The target was a Trm112 family protein from Sulfuracidifex metallicus.

Target sequence: MKYRLMDVLACPICKNFPLTMLVFNEKEVERKNADIKKPVCEIFCSFKKDFIRKLDSTPCEECESKEIIEGILICDKCNRWYPIIDEIPRMLPDGLRKKEDDIKFLKAHENEIEDRVKKNGLPFNLSEV

Starting minibinder sequence: DRRIRRILREAKKRFRGRKFSSEVYLEIVRIVKKEYGINAPAELTHIVNQYMIAYERGELENV

Predicted structure:
Amino acid sequence: MKYRLMDVLACPICKNFPLTMLVFNEKEVERKNADIKKPVCEIFCSFKKDFIRKLDSTPCEECESKEIIEGILICDKCNRWYPIIDEIPRMLPDGLRKKEDDIKFLKAHENEIEDRVKKNGLPFNLSEV
Amino acid sequence: DRRIRRILREAKKRFRGRKFSSEVYLEIVRIVKKEYGINAPAELTHIVNQYMIAYERGELENV
């Protein structure tokens, strides 16, 4: 997953934007565009974790050289979370979530995930297991 | 809705035989923004997730 995808991702349930991202694993990749027109993002720079309008400059060359393998997206409004698995954000509605898979994901990253998610996150968390 | 169904059919045709990936995600977003004039992140997320779900479930032929 590219950091720039965060500029277009909202919570599929409560529509909140931007989402908070934690990166667990990422790799260096060769940039596809040698001639990057900055800023690449329109609204929110997830690499700098701030709105484009508040930034003097954006390190889009460095940003585009990275590919997120694993991470978590968090809606700060409704406290829902969504895993990034195999470079893809899995932003499913509650009815398509699988509790066993979600619990396994949270346990695998337990030491990297905040209490607000692992104890109180929706749709599933670790407080009941 | 009919607009979303049209978008999903266009994406199915354009990405036939391609594995779903973050690159495909961004290409569908680009199509939706430029060809359909949809720019709201909530609406973009809603549309592309429907394609991803249909792809992963082997249900793109039903679009």

All structures and binding outcomes described here were computed rather than measured.

## Design 1

The starting binder received E23D, N39R and V48G. E23 had formed a salt bridge with target K32, while N39 and V48 had no stable contacts. The set was predicted to enhance affinity and became the parent. D23 only grazed target K2, G48 made no contact, and R39 paired with target E42. This new salt bridge may have outweighed the lost one, though no mutation was tested alone.

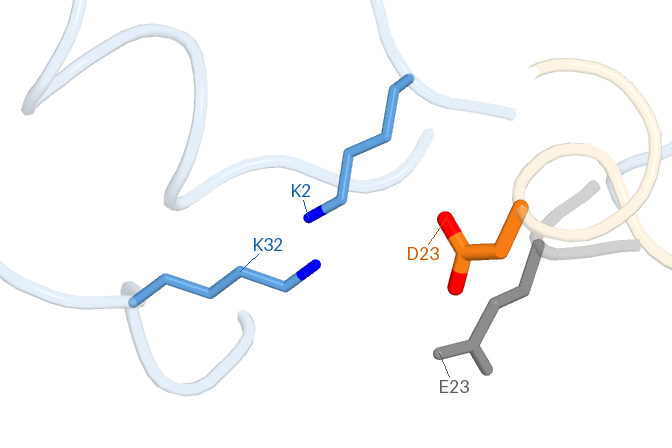
E23D, with the binder's old side chain in gray, its new one in orange, and target K2 and K32 in blue. These views use one predicted model apiece and draw its polar contacts as dashes; the text follows the consensus of the predictions, so the two can differ.

## Design 2

L26G, E56K and R57N replaced residues that had, respectively, packed against target R4 and L5, paired with R90 and brushed L96. The predicted effect on binding was strongly unfavorable, and the parent was kept. G26 scarcely reached target L5, and K56 lost the salt bridge. Removing hydrophobic packing and reversing a complementary charge probably both contributed.

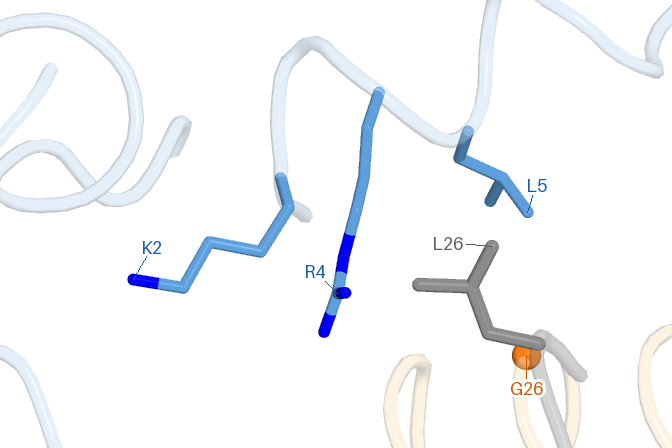
L26G beside target K2, R4 and L5.

## Design 3

Y25W, V29A and N49I were combined. Y25 had rested on target L5 and L9, V29 on V8, and N49 lightly on P12 and M91. Binding was expected to be stronger, and this design became the parent. W25 additionally reached target P89, A29 retained V8, and I49 packed against P12 and M91. Fuller coverage of this nonpolar surface was the likely benefit.

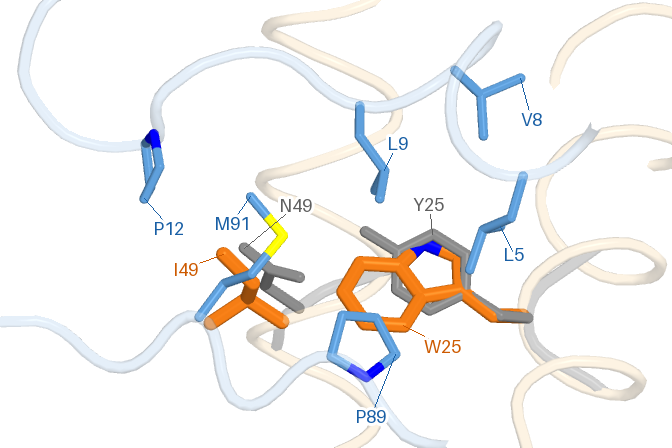
Y25W and N49I with target L5, V8, L9, P12, P89 and M91.

## Design 4

L26M, L44F and E56K altered the leucine contacting target K2, R4 and L5, the leucine on target V8, and the partner of target R90. With these introduced, predicted affinity fell sharply. M26 lost target K2, F44 stayed on V8, and K56 lay close to R90. Repulsion between those last two positive charges plausibly contributed.

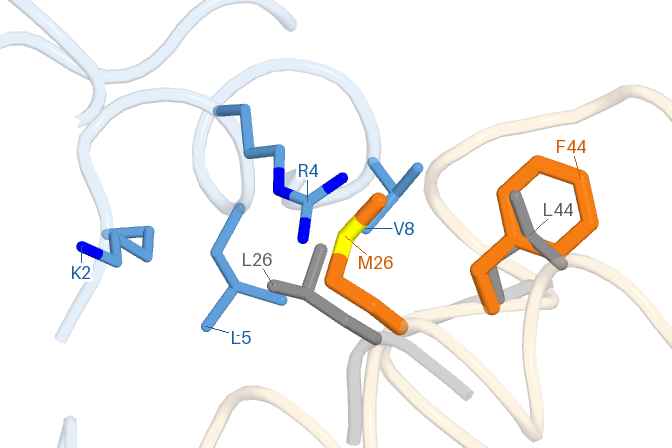
L26M and L44F with target K2, R4, L5 and V8.

## Design 5

The parent received D23N, L26K and K33R. D23 had sat near the like-charged target E67, L26 on K2, R4 and L5, and K33 in a salt bridge with E42. The combination was modelled as affinity-reducing. N23 had no stable contact and R33 preserved the bridge, but K26 put a positive charge against target R4, probably a poor exchange for leucine packing.

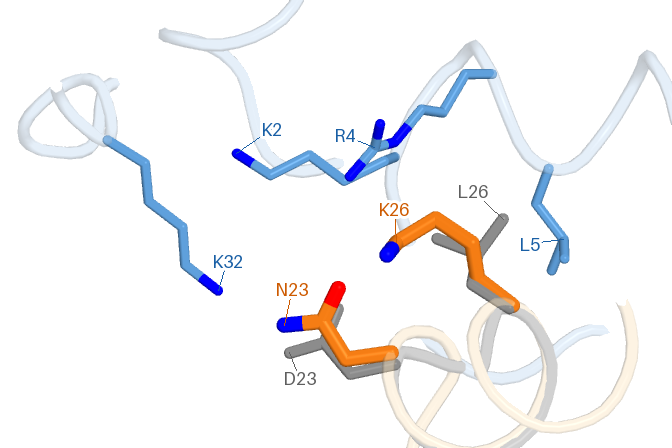
L26K and D23N with target K2, R4, L5 and K32.

## Design 6

D23E, W25Y and A29V restored starting residues. D23 had lain near target E67, W25 on L5, L9 and P89, and A29 on V8. The computed effect on binding was unfavorable. E23 regained its salt bridge with target K32, but Y25 lost P89, suggesting that tryptophan's reach mattered more than that charge pair.

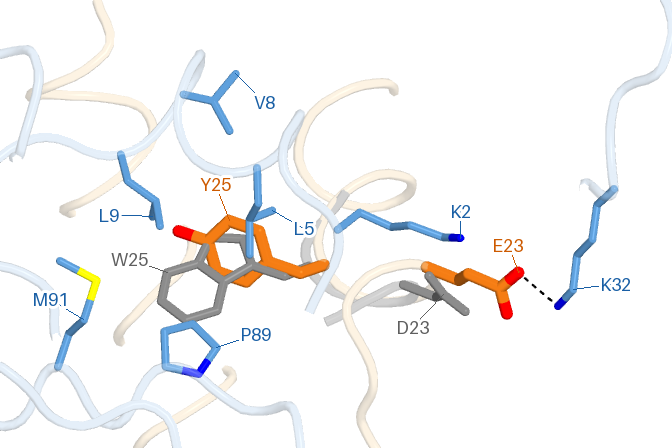
W25Y and D23E with target K2, L5, L9, K32 and P89 among the surrounding residues.

## Design 7

S21R, L44K and E56D changed residues that had grazed target I88, packed against V8 and paired with R90, respectively. There was reason to expect much weaker binding. R21 gained salt bridges with target D86 and E87, and D56 still paired with R90. K44 remained against target V8, where partly burying a charge may have cost more than the new bridges supplied.

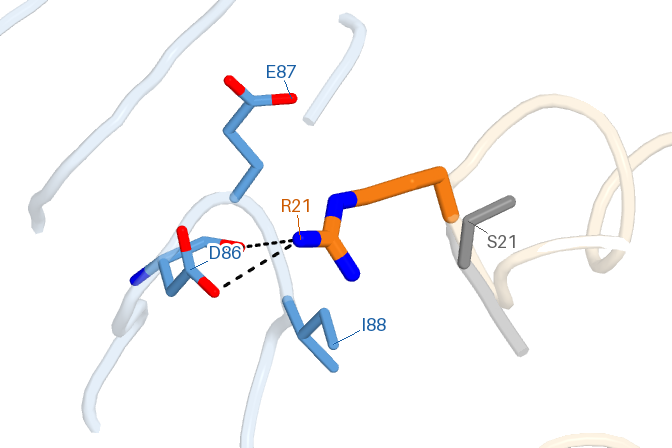
S21R beside target D86, E87 and I88.

## Design 8

D23L, P41D and L44Q were made together. D23 had neighbored target E67, P41 had covered V8, F17 and I43, and L44 had shared V8. Modelled affinity dropped steeply. The binder shifted, L23 skimmed target R4, and neither D41 nor Q44 held a contact. Polar side chains appeared ill suited to this hydrophobic patch.

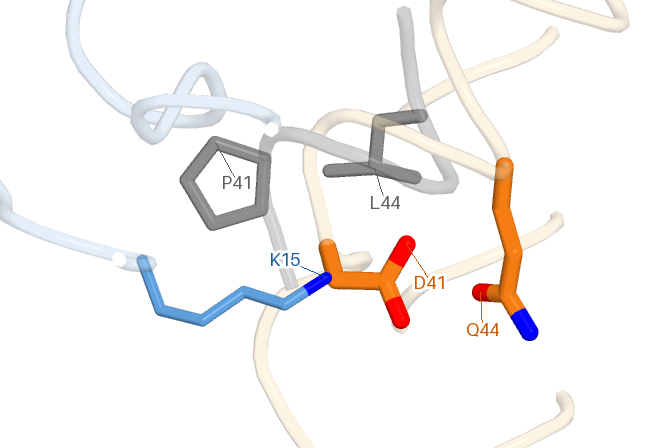
P41D and L44Q near target K15, with the old binder superimposed on the new pose.

## Design 9

K12R, F15L and Y36F affected residues in the binder's first two helices that had no stable target contacts. The set was predicted to be affinity-enhancing and became the parent. The replacements did not engage the target either, so the contacts did not explain the gain.

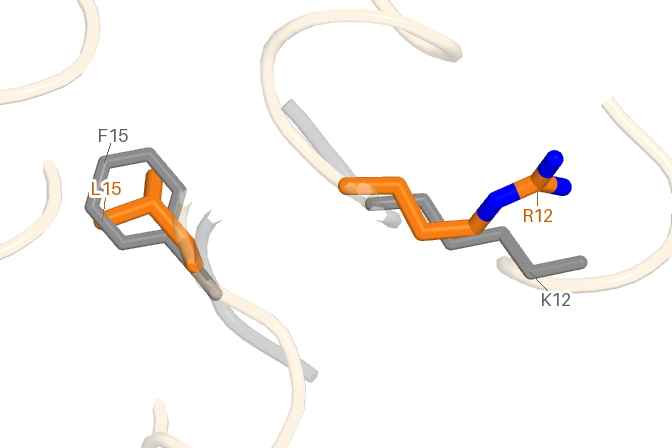
K12R and F15L, with no target residue near enough to draw.

## Design 10

K33V, P41V and T45D were introduced. K33 had paired with target E42, and P41 had covered V8, F17 and I43. T45 had touched target M91 and hydrogen-bonded to the backbone of V8 and A10. The predicted effect was highly unfavorable for binding. No reliable pose emerged, so new contacts could not be assigned, although losing threonine's backbone bonds was a plausible cause.

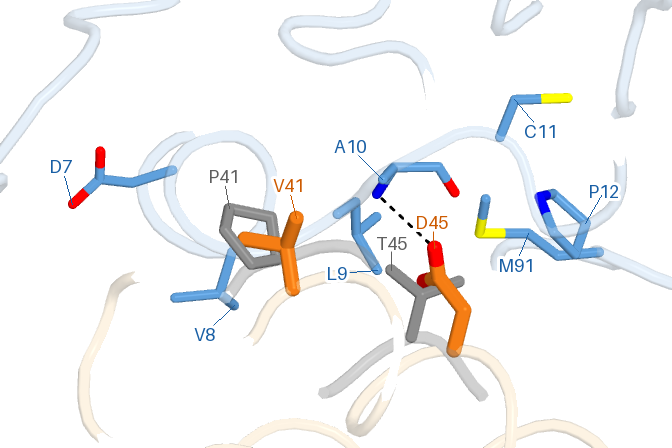
T45D and P41V with target residues D7 through P12 and M91.

## Design 11

F20W, K33R and L44V replaced the partners of target I88, E42 and V8, respectively. Weaker binding was expected. Each replacement kept its partner, and R33 added target D7 and V8. However, binder T45, I53 and E56 lost contacts with target M91, L92 and R90, suggesting that the third helix was seated less well.

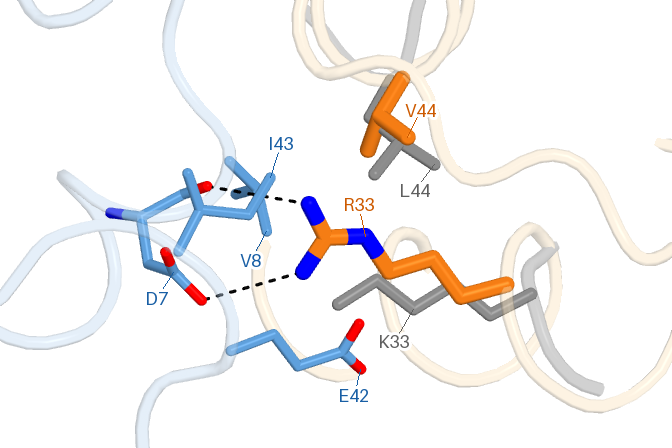
K33R and L44V with target D7, V8, E42 and I43.

## Design 12

L26V, K33R and R57Y changed the residues lying on target K2, R4 and L5, pairing with E42, and brushing L96. With these in place, computed affinity fell. R33 and Y57 kept their predecessors' partners, whereas V26 no longer reached target K2. Valine's shorter side chain and lower helix propensity may have contributed.

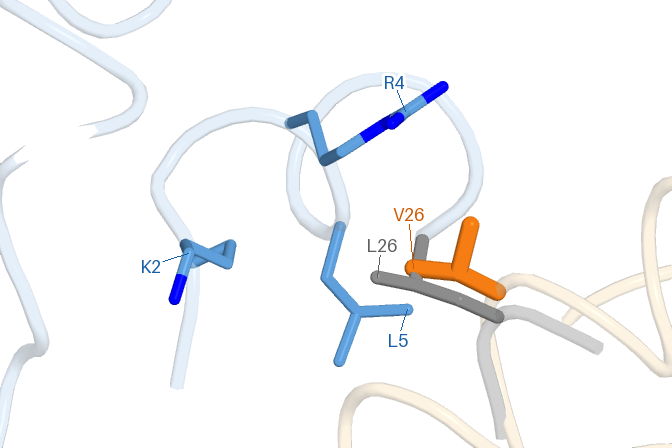
L26V beside target K2, R4 and L5.

## Design 13

The parent received L26H, A42L and L44F. L26 had contacted target K2, R4 and L5, A42 had met K15, and L44 had met V8. The set was modelled as strongly affinity-reducing. H26 added a backbone hydrogen bond to target K2, but L42 barely reached K15. F44 extended onto target L5 and L9 while binder W25 lost L5, so the extra bulk may have disrupted neighboring packing.

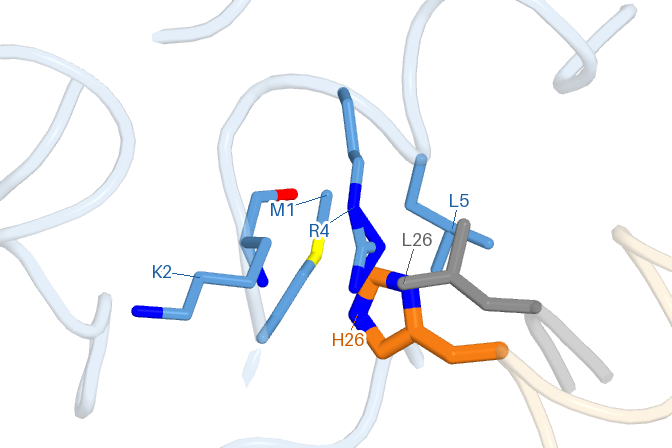
L26H beside target M1, K2, R4 and L5.

## Design 14

L26S, R39K and R57W replaced the leucine on target K2, R4 and L5, an arginine paired with E42, and another grazing L96. The modelled effect on binding was unfavorable. S26 traded its packing for a hydrogen bond to target R4, and K39 and W57 had no lasting contacts. The lost packing and salt bridge were both likely costs.

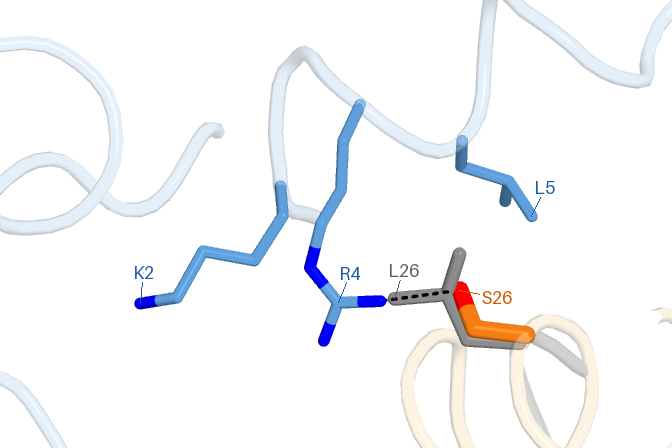
L26S beside target K2, R4 and L5.

## Design 15

S22T, L26K and I53L were combined. S22 had touched target M1 and hydrogen-bonded to the E87 backbone. L26 had covered target K2, R4 and L5, and I53 had met L92. There was reason to expect weaker binding. T22 gained target L5 and I88 but lost the hydrogen bond, and L53 moved to L96. K26 made only glancing contact, again suggesting a cost to removing leucine.

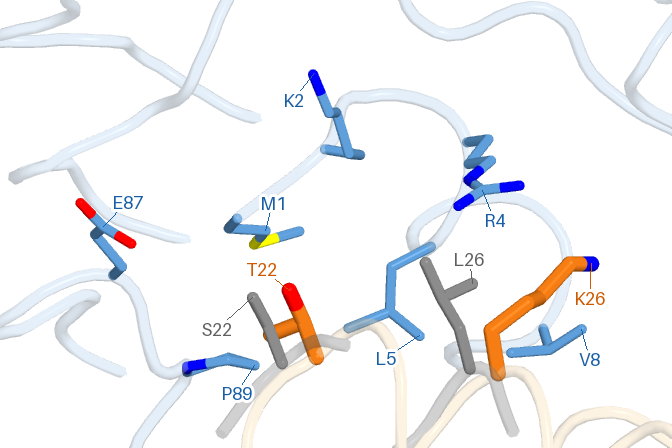
S22T and L26K with target M1, K2, R4, L5, V8, E87 and P89.

## Design 16

L26F, L44A and R57G altered the leucine on target K2, R4 and L5, the leucine on V8, and the arginine skimming L96. With these introduced, predicted affinity fell greatly. F26 exchanged target K2 for V8, which binder A44 now hardly touched, and G57 made no contact. Thinner packing at position 44 and a helix-loosening glycine were possible causes.

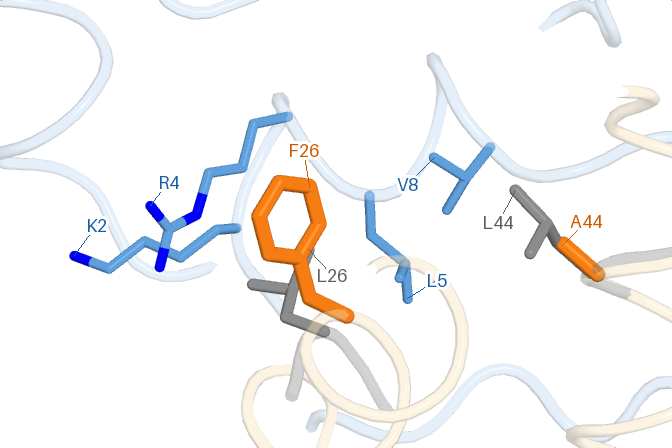
L26F and L44A with target K2, R4, L5 and V8.

## Design 17

R39F, I49A and E56L replaced residues that had paired with target E42, covered P12 and M91, and paired with R90, respectively. The prediction classed them together as affinity-reducing. F39 disengaged, A49 only brushed target M91, and L56 leaned on R90. That packing probably could not offset the missing salt bridges and isoleucine contacts.

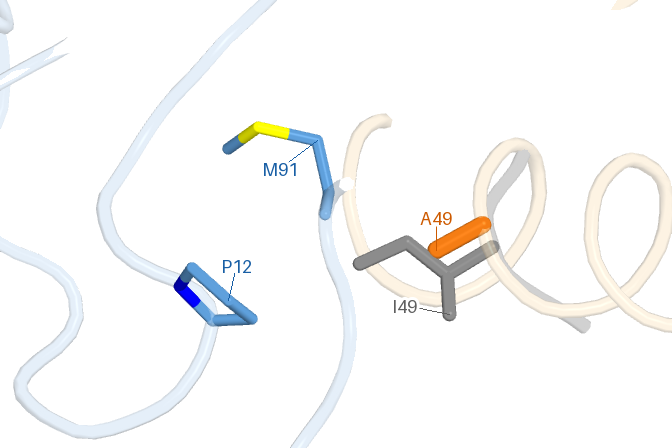
I49A beside target P12 and M91.

## Design 18

P41Y, T45R and I49G all lay in the binder's third helix. P41 had covered target V8, F17 and I43, T45 had bonded to the V8 and A10 backbone, and I49 had covered P12 and M91. The computed effect on binding was strongly unfavorable. The pose shifted, with Y41 hydrogen-bonding to target E42 and R45 to the D7 backbone. G49 made little contact, and binder W25 lost target L9 and P89. The larger side chains may have displaced the helix.

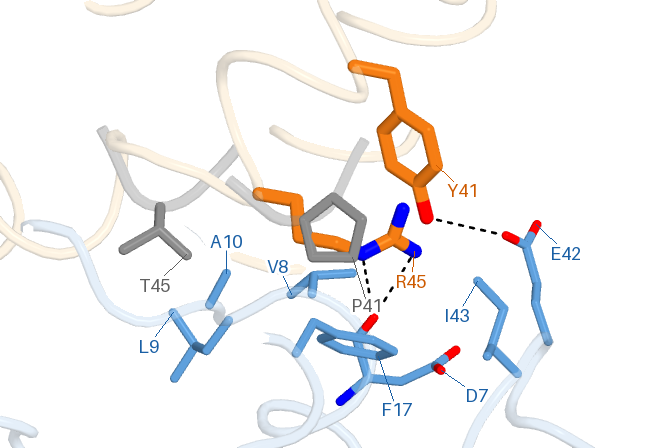
T45R and P41Y with target D7, V8, L9, A10, F17, E42 and I43.

## What the predictions favored

Design 9 was the best overall, with far better predicted binding than the start. It carried K12R, F15L, E23D, Y25W, V29A, Y36F, N39R, V48G and N49I.

Final sequence: DRRIRRILREARKRLRGRKFSSDVWLEIARIVKKEFGIRAPAELTHIGIQYMIAYERGELENV

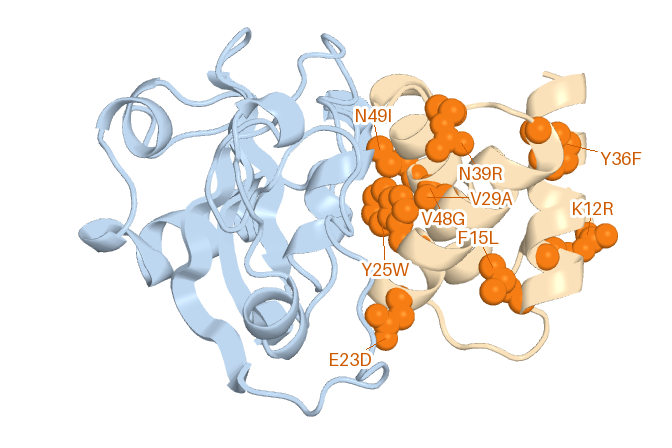
The final complex, with the target in pale blue, the binder in pale orange, and side chains differing from the start as orange spheres.

The predictions favored close-fitting nonpolar side chains on the binder's second and third helices. W25 covered target L5, L9 and P89, and L26 lay along K2, R4 and L5. Binder A29, P41 and L44 surrounded target V8, while I49 covered target P12 and M91, and I53 met L92. Small hydroxyl residues, S22 and T45, bonded to the target backbone. Complementary charges completed the interface, with binder K33 and R39 facing target E42, and binder E56 facing target R90.

Because mutations came in groups, individual preferences remained inferences. Every design that replaced binder L26, K33, P41, L44, T45 or E56 was predicted to bind less well. The results argued against burying polar groups at target V8, placing positive charges beside target R4 or R90, and resizing well-fitted hydrophobic residues, even in designs that gained hydrogen bonds or salt bridges.